# Shaping a minibinder against rare lipoprotein A

The binder covers a surface of rare lipoprotein A made largely of loops, with short stretches of strand and helix, where aromatic and charged side chains mix with exposed backbone.

Target sequence: MGLPVSGLASTYSDFFINKMTASGDIYTHAGFTAALLPRERWREVPLGTKLKLTYQGRSVIVKVNDRGAGDGSMARVLDLSRAAYASLTGIPLSAITDKTAGIINLQSIVIVPPNSALGPVSK

Starting binder, 71 residues: MRIIIETGPLRFYIEQFRDDKGKIKYSFEVYFIKDKNGNDIEEPSFASVGTLNSLEEIKEFVEYFRELVAQ

Co-folded model of the target and the binder:
Amino acid sequence: MGLPVSGLASTYSDFFINKMTASGDIYTHAGFTAALLPRERWREVPLGTKLKLTYQGRSVIVKVNDRGAGDGSMARVLDLSRAAYASLTGIPLSAITDKTAGIINLQSIVIVPPNSALGPVSK
Amino acid sequence: MRIIIETGPLRFYIEQFRDDKGKIKYSFEVYFIKDKNGNDIEEPSFASVGTLNSLEEIKEFVEYFRELVAQ
């Protein structure tokens, strides 16, 4: 797969609440989803693919249901739903704002089976 | 088609594509390239990436972030 094993991730803004993602899903902050960057990776990681993401000892499983343009930077790999970002950072979902959300460097990105449960992973 | 827009502390990258059903959509990302004091940020940060469904939504998205940073 052309998916990198690590990389930078951001999170969705409030603007996208109730808007349609590339897959046709309706975006909510509460879901466990991600957009994949850049377009060169889209064919190798189809919409619906589930990923296990690890940051600072926390892991979350997300569904790739969206796409991002990318600016040609290979360091940026995903845009995470707010809940996925909150789970990885330990910041309460209600405390994250569009002005304060930072970029995180994911330590591991792994494709997992399609029947994997979305959301935080114990241990 | 790829469009680059810079306005104030923001830079937008926008790229047109067709989704799996053949519909025209726009993927993009936005960066903050200046801090709250107007100083250049040595490493741009971005606020969001995502998918937009029309050119009108692109205008709304750009305006959203312009208003956000004006606060």

All structures and outcomes here are computed by a prediction model rather than measured, so real binding may differ. Each mutant is made from, and compared with, the current lead, which is initially the starting binder. Target residues are marked as such; all others belong to the binder.

## Aromatic patches and polar loops

What does F17I/F61R do, in strand 2 and the helix?

Result: Predicted binding is much weaker. F17 rests against target W42 and F61 against target F15 and F16, whereas the mutant has no reliable placement. Losing aromatic packing is a likely cause, though neither swap is tested alone.

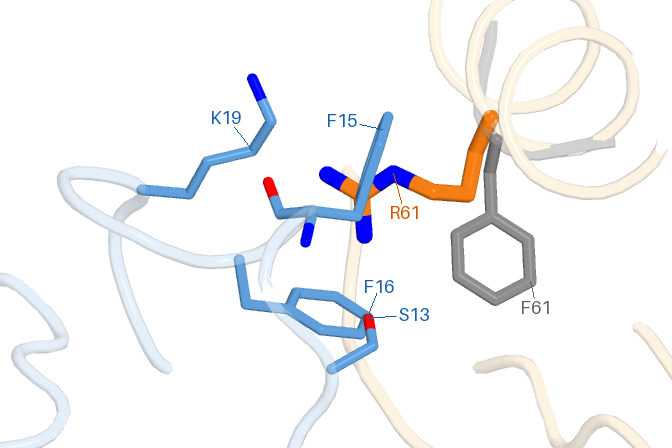
F61R laid onto the earlier pose near target S13, F15, F16 and K19, with the old side chain gray, the new orange and the target blue. Throughout, dashed lines are the polar contacts of just the one model drawn; the discussion ignores those that don't recur across predictions.

How does the loop swap T51I fare?

Result: It is predicted to be neutral and is not kept. Threonine hydrogen-bonds to target D66 and the backbone of target R67; isoleucine only grazes the aspartate. Those bonds seem dispensable, or offset by new ones elsewhere to target S73.

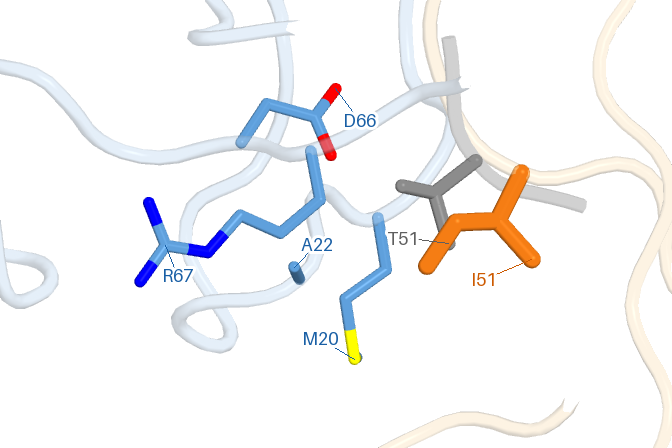
T51I beside target M20, A22, D66 and R67.

What follows from Y31F/E57R, in strand 3 and the helix?

Result: Predicted affinity hardly moves, and the current lead stays. Position 31 trades a hydrogen bond to target D71 and packing with target D71 and R76 for contact with target G72 and M74, perhaps an even exchange. Either residue at 57 merely brushes target F15.

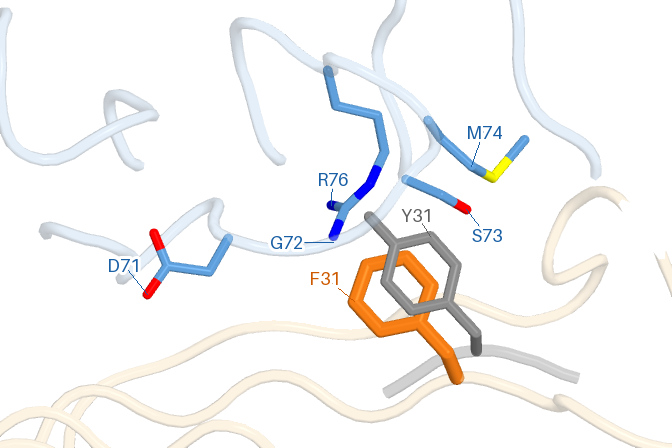
Y31F among target D71, G72, S73, M74 and R76.

## The helix and the loop before it

What happens with L68A, late in the helix?

Result: Predicted affinity decreases. L68 lies against target D98 and K99, its backbone bonding to the latter, and the alanine mutant cannot be placed with confidence. A methyl group is probably too short to supply that packing.

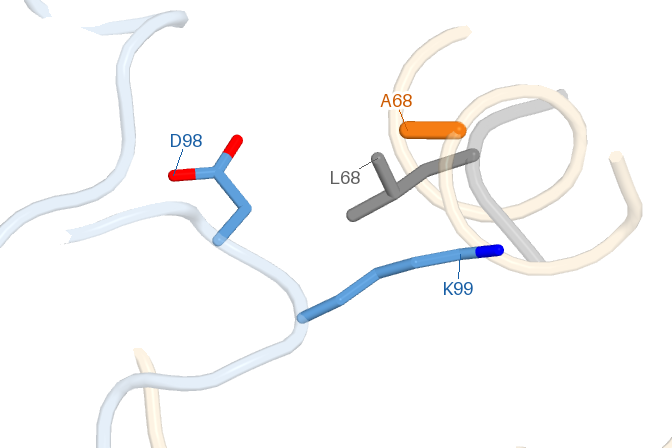
L68A next to target D98 and K99.

And L68D, at the same position?

Result: This swap is predicted to be deleterious, again with no dependable pose. Aspartate may repel target D98, but the alanine result suggests a shared cause, the loss of leucine's nonpolar bulk.

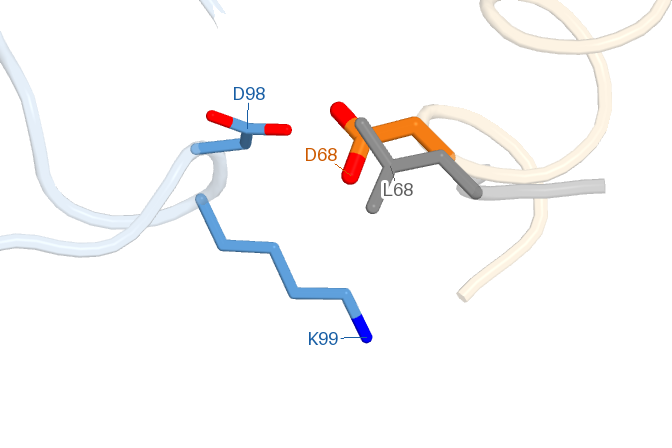
L68D next to target D98 and K99.

What does F46L/Y64Q do, in the loop and helix?

Result: Predicted binding is weaker, and the placement becomes uncertain. F46 has no consistent partner here, while Y64 touches target F15 and hydrogen-bonds to target D98. That makes the lost tyrosine the likelier, though unproven, cause.

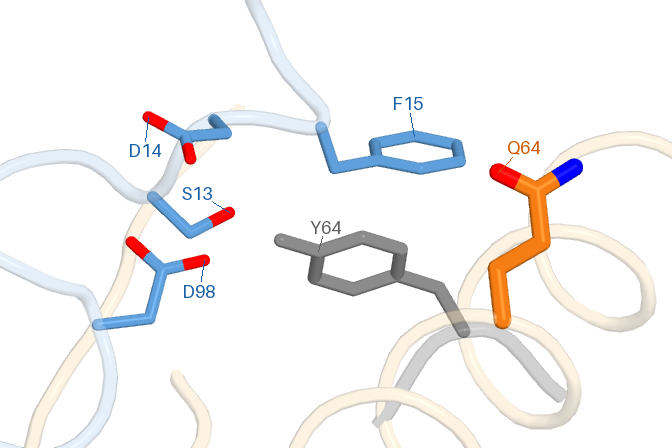
Y64Q near target S13, D14, F15 and D98.

How does S48Y/V49K/Q71Y fare, in the loop and at the chain's end?

Result: Predicted affinity decreases sharply. In the current lead, S48 bonds to the backbone of target S13, V49 nestles against target L37, G68 and D79, and the Q71 backbone bonds to target K99. The mutant has no convincing pose, possibly because larger side chains crowd the loop.

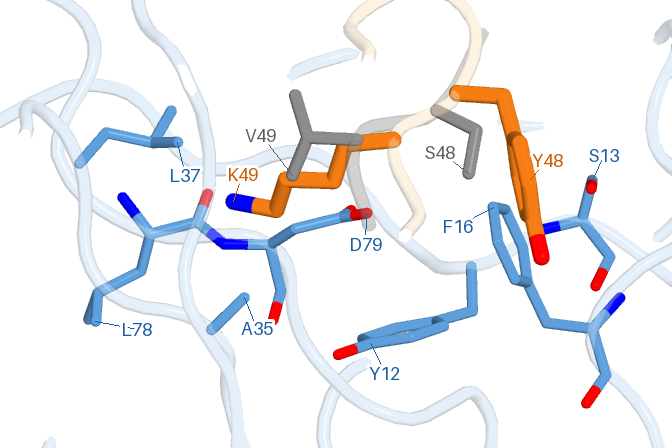
V49K and S48Y laid onto the earlier pose near target Y12, S13, F16, L37 and D79.

## The strands

What comes of F17W/Y31T, in strands 2 and 3?

Result: The pair is predicted to be neutral and is left behind. Tryptophan keeps the contact with target W42 and adds target R67, while threonine gives up target D71 and R76 and just reaches target S73. Both may be tolerated, or their effects may cancel.

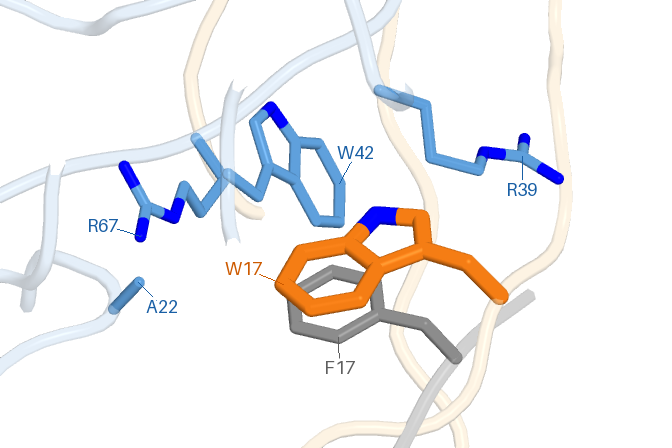
F17W with target A22, R39, W42 and R67.

What about F28K, in strand 3?

Result: Predicted binding is about the same, so the starting binder remains the current lead. Lysine leans on target F16 as phenylalanine does, presumably through its hydrocarbon stem, so a ring seems optional here.

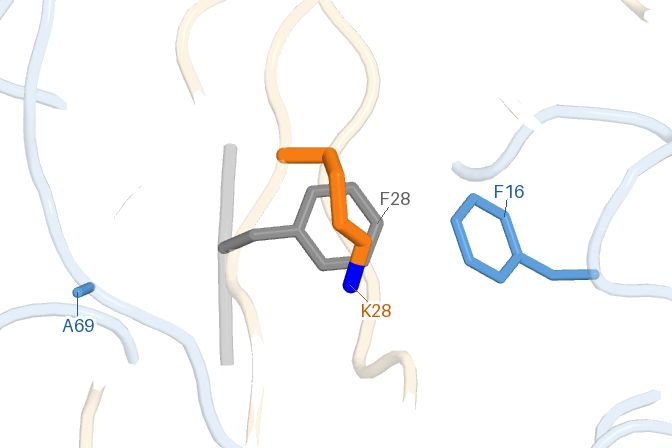
F28K beside target F16 and A69.

## The loop before the helix and its surroundings

What does E15D/A47F/V49G do, in strand 2 and the loop?

Result: Predicted binding is stronger, and this mutant becomes the current lead. The shorter D15 loses the salt bridge to target R39, F47 reaches target D98 and K99, and G49 sheds valine's packing. The binder shifts, bringing F17 onto target G68 and A69 and D20 onto target R67. This reseating may explain the gain, but no single swap can be credited.

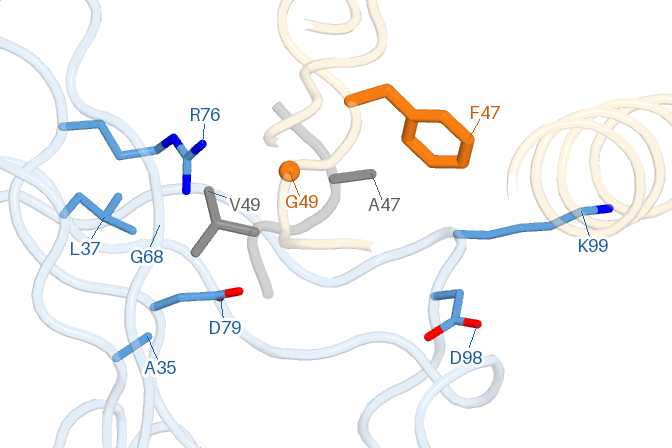
V49G and A47F with target L37, G68, R76, D79, D98 and K99.

How does F46G fare in the same loop?

Result: Predicted affinity increases, and the swap is kept. In the shifted pose, F46 presses on target S10, R76 and I103. Glycine makes little contact, but E57 now meets target K19 and F65 meets target S13, so removing the ring may let the helix settle.

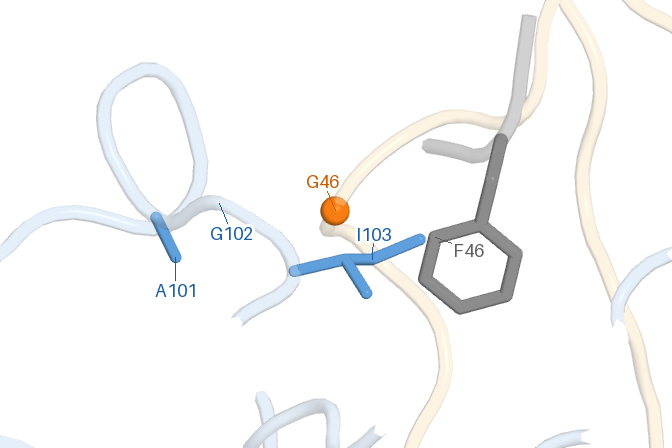
F46G near target A101, G102 and I103, with the old binder laid onto the new pose.

What follows from G46L/G49W/T51Q, all in this loop?

Result: The combination is predicted to be strongly deleterious. The original residues only skim the target, yet replacing them leaves no reliable pose. Every swap adds bulk, which suggests that light contact need not mean spare room.

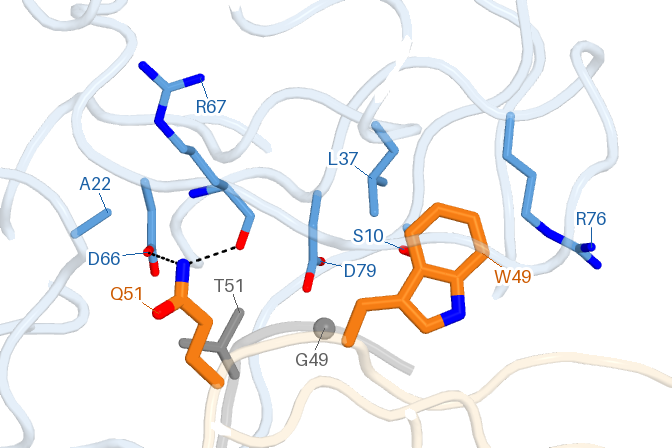
G49W and T51Q among target S10, L37, D66, R67, R76 and D79.

## The sheet and its flanking loops

What does Y31Q do, in strand 3?

Result: Predicted binding is much weaker. Y31 now hydrogen-bonds to target S73 and lies against target M74. Glutamine bonds to target D71 instead, and E57 loses its salt bridge to target K19. Since an earlier mutant tolerates threonine here, the new pose may matter, but the contacts do not fully explain so large a drop.

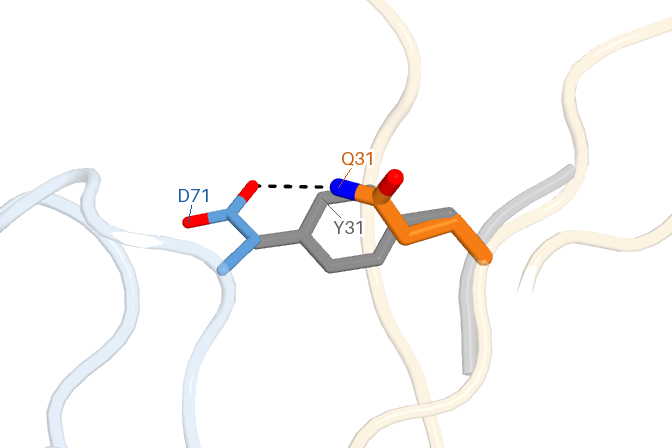
Y31Q beside target D71, with the old binder laid onto the new pose.

What happens with D20Y, in the loop after strand 2?

Result: Predicted affinity decreases. Aspartate touches target L47 and forms a salt bridge with target R67, whereas tyrosine finds no lasting partner. The charge pairing probably matters more than size.

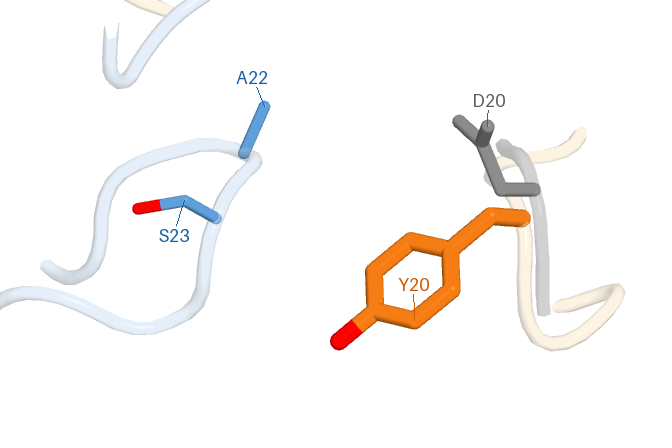
D20Y near target A22 and S23, with the old binder laid onto the new pose.

How does F47A, a return to the starting loop residue, fare?

Result: It is predicted to be beneficial and joins the current lead. By now F47 only grazes target S13 and D98. Alanine fits against target D98, P44 reaches target I103, and G46 pairs backbone to backbone with target T11 and A101. The smaller side chain apparently lets the main chains approach.

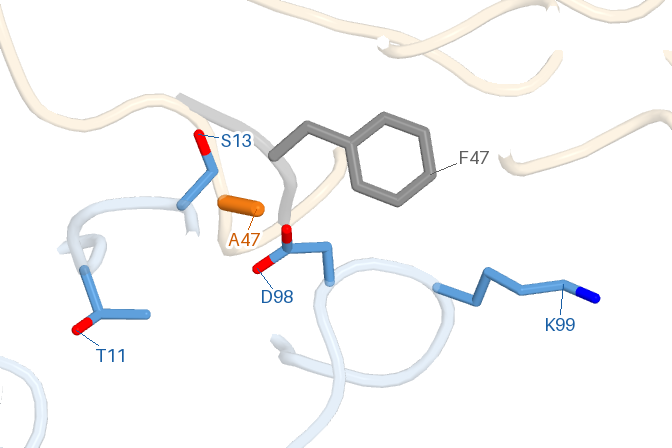
F47A with target T11, S13, D98 and K99.

What comes of F17Y/S27A/G50S, across strands 2 and 3 and the loop before the helix?

Result: Predicted binding is weaker. Y17 keeps target W42 but exchanges target G68 and A69 for target R39, and A27 loses serine's bond to the backbone of target A69. Position 50 trades its backbone bond to target D79 for contacts with target F16 and D66. S48 bonds differently, and G49 lets go of target S10 and T11. Disturbed backbone pairing may contribute, though the swaps are not separated.

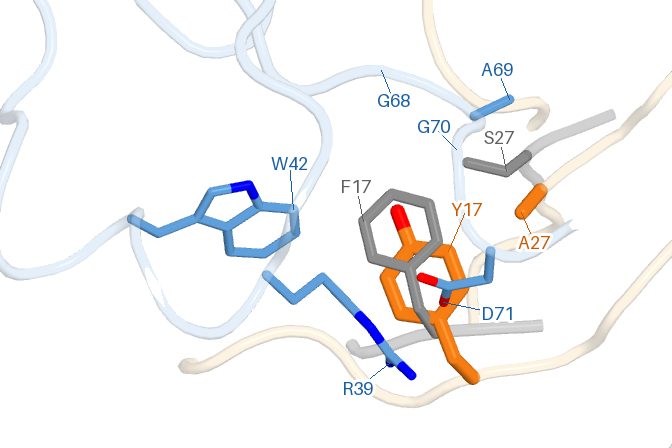
F17Y and S27A near target R39, W42, G68 and A69.

What does K21F/F28P do, in the loop after strand 2 and in strand 3?

Result: Predicted affinity increases, and both swaps are kept. Where K21 scarcely reaches target A22, F21 makes nonpolar contact with target L47. P28 gives up target F16 but retains the backbone bond to target R76. E29 gains a salt bridge to that arginine, and the R18 backbone bonds to target R39. Either swap, or both, could be responsible.

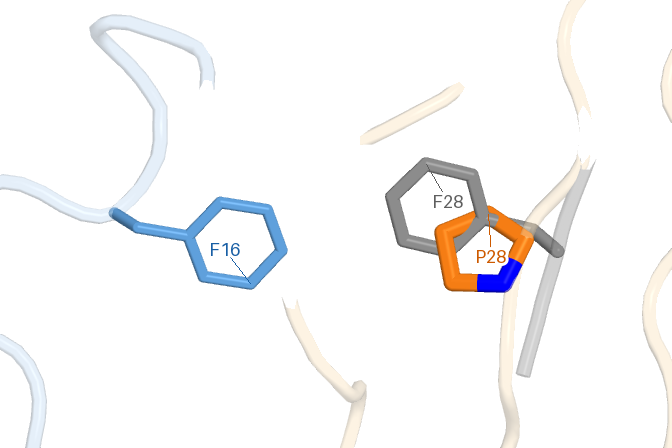
F28P beside target F16.

## The whole interface

This last mutant is the best overall. It carries E15D/K21F/F28P/F46G/V49G, its interface is modelled with confidence, and its predicted binding is much stronger than the starting binder's.

Final sequence: MRIIIETGPLRFYIDQFRDDFGKIKYSPEVYFIKDKNGNDIEEPSGASGGTLNSLEEIKEFVEYFRELVAQ

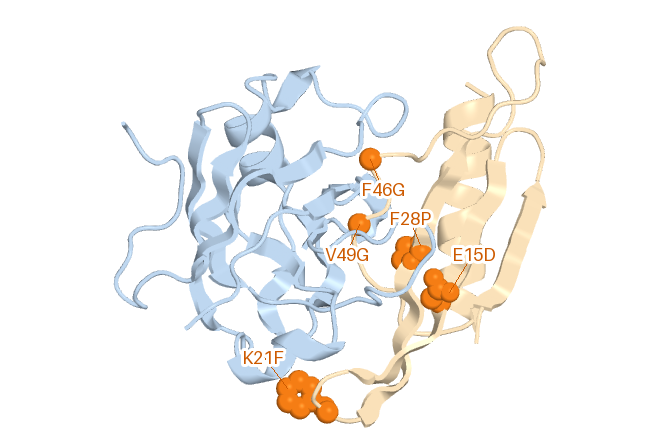
The final complex, target pale blue and binder pale orange, with side chains that differ from the start as orange spheres.

The predictions favor large side chains at the packing sites: an aromatic at 17 against target W42, F61 and Y64 on the patch formed by target F15 and F16, and leucine at 68 along target D98 and K99. Of these, only position 68 is tested alone. They also favor aspartate at 20 facing target R67 and, in the final pose, tyrosine over glutamine at 31 beside target M74. F21 and P28 are supported as a pair.

In the loop at 46 to 50, the predictions favor glycine and other small residues, which appear to let the backbone hydrogen-bond to target S10, T11, R76, D79 and A101. They argue against adding bulk there, removing the charge at 20, or replacing the helix's packing residues with small or polar ones.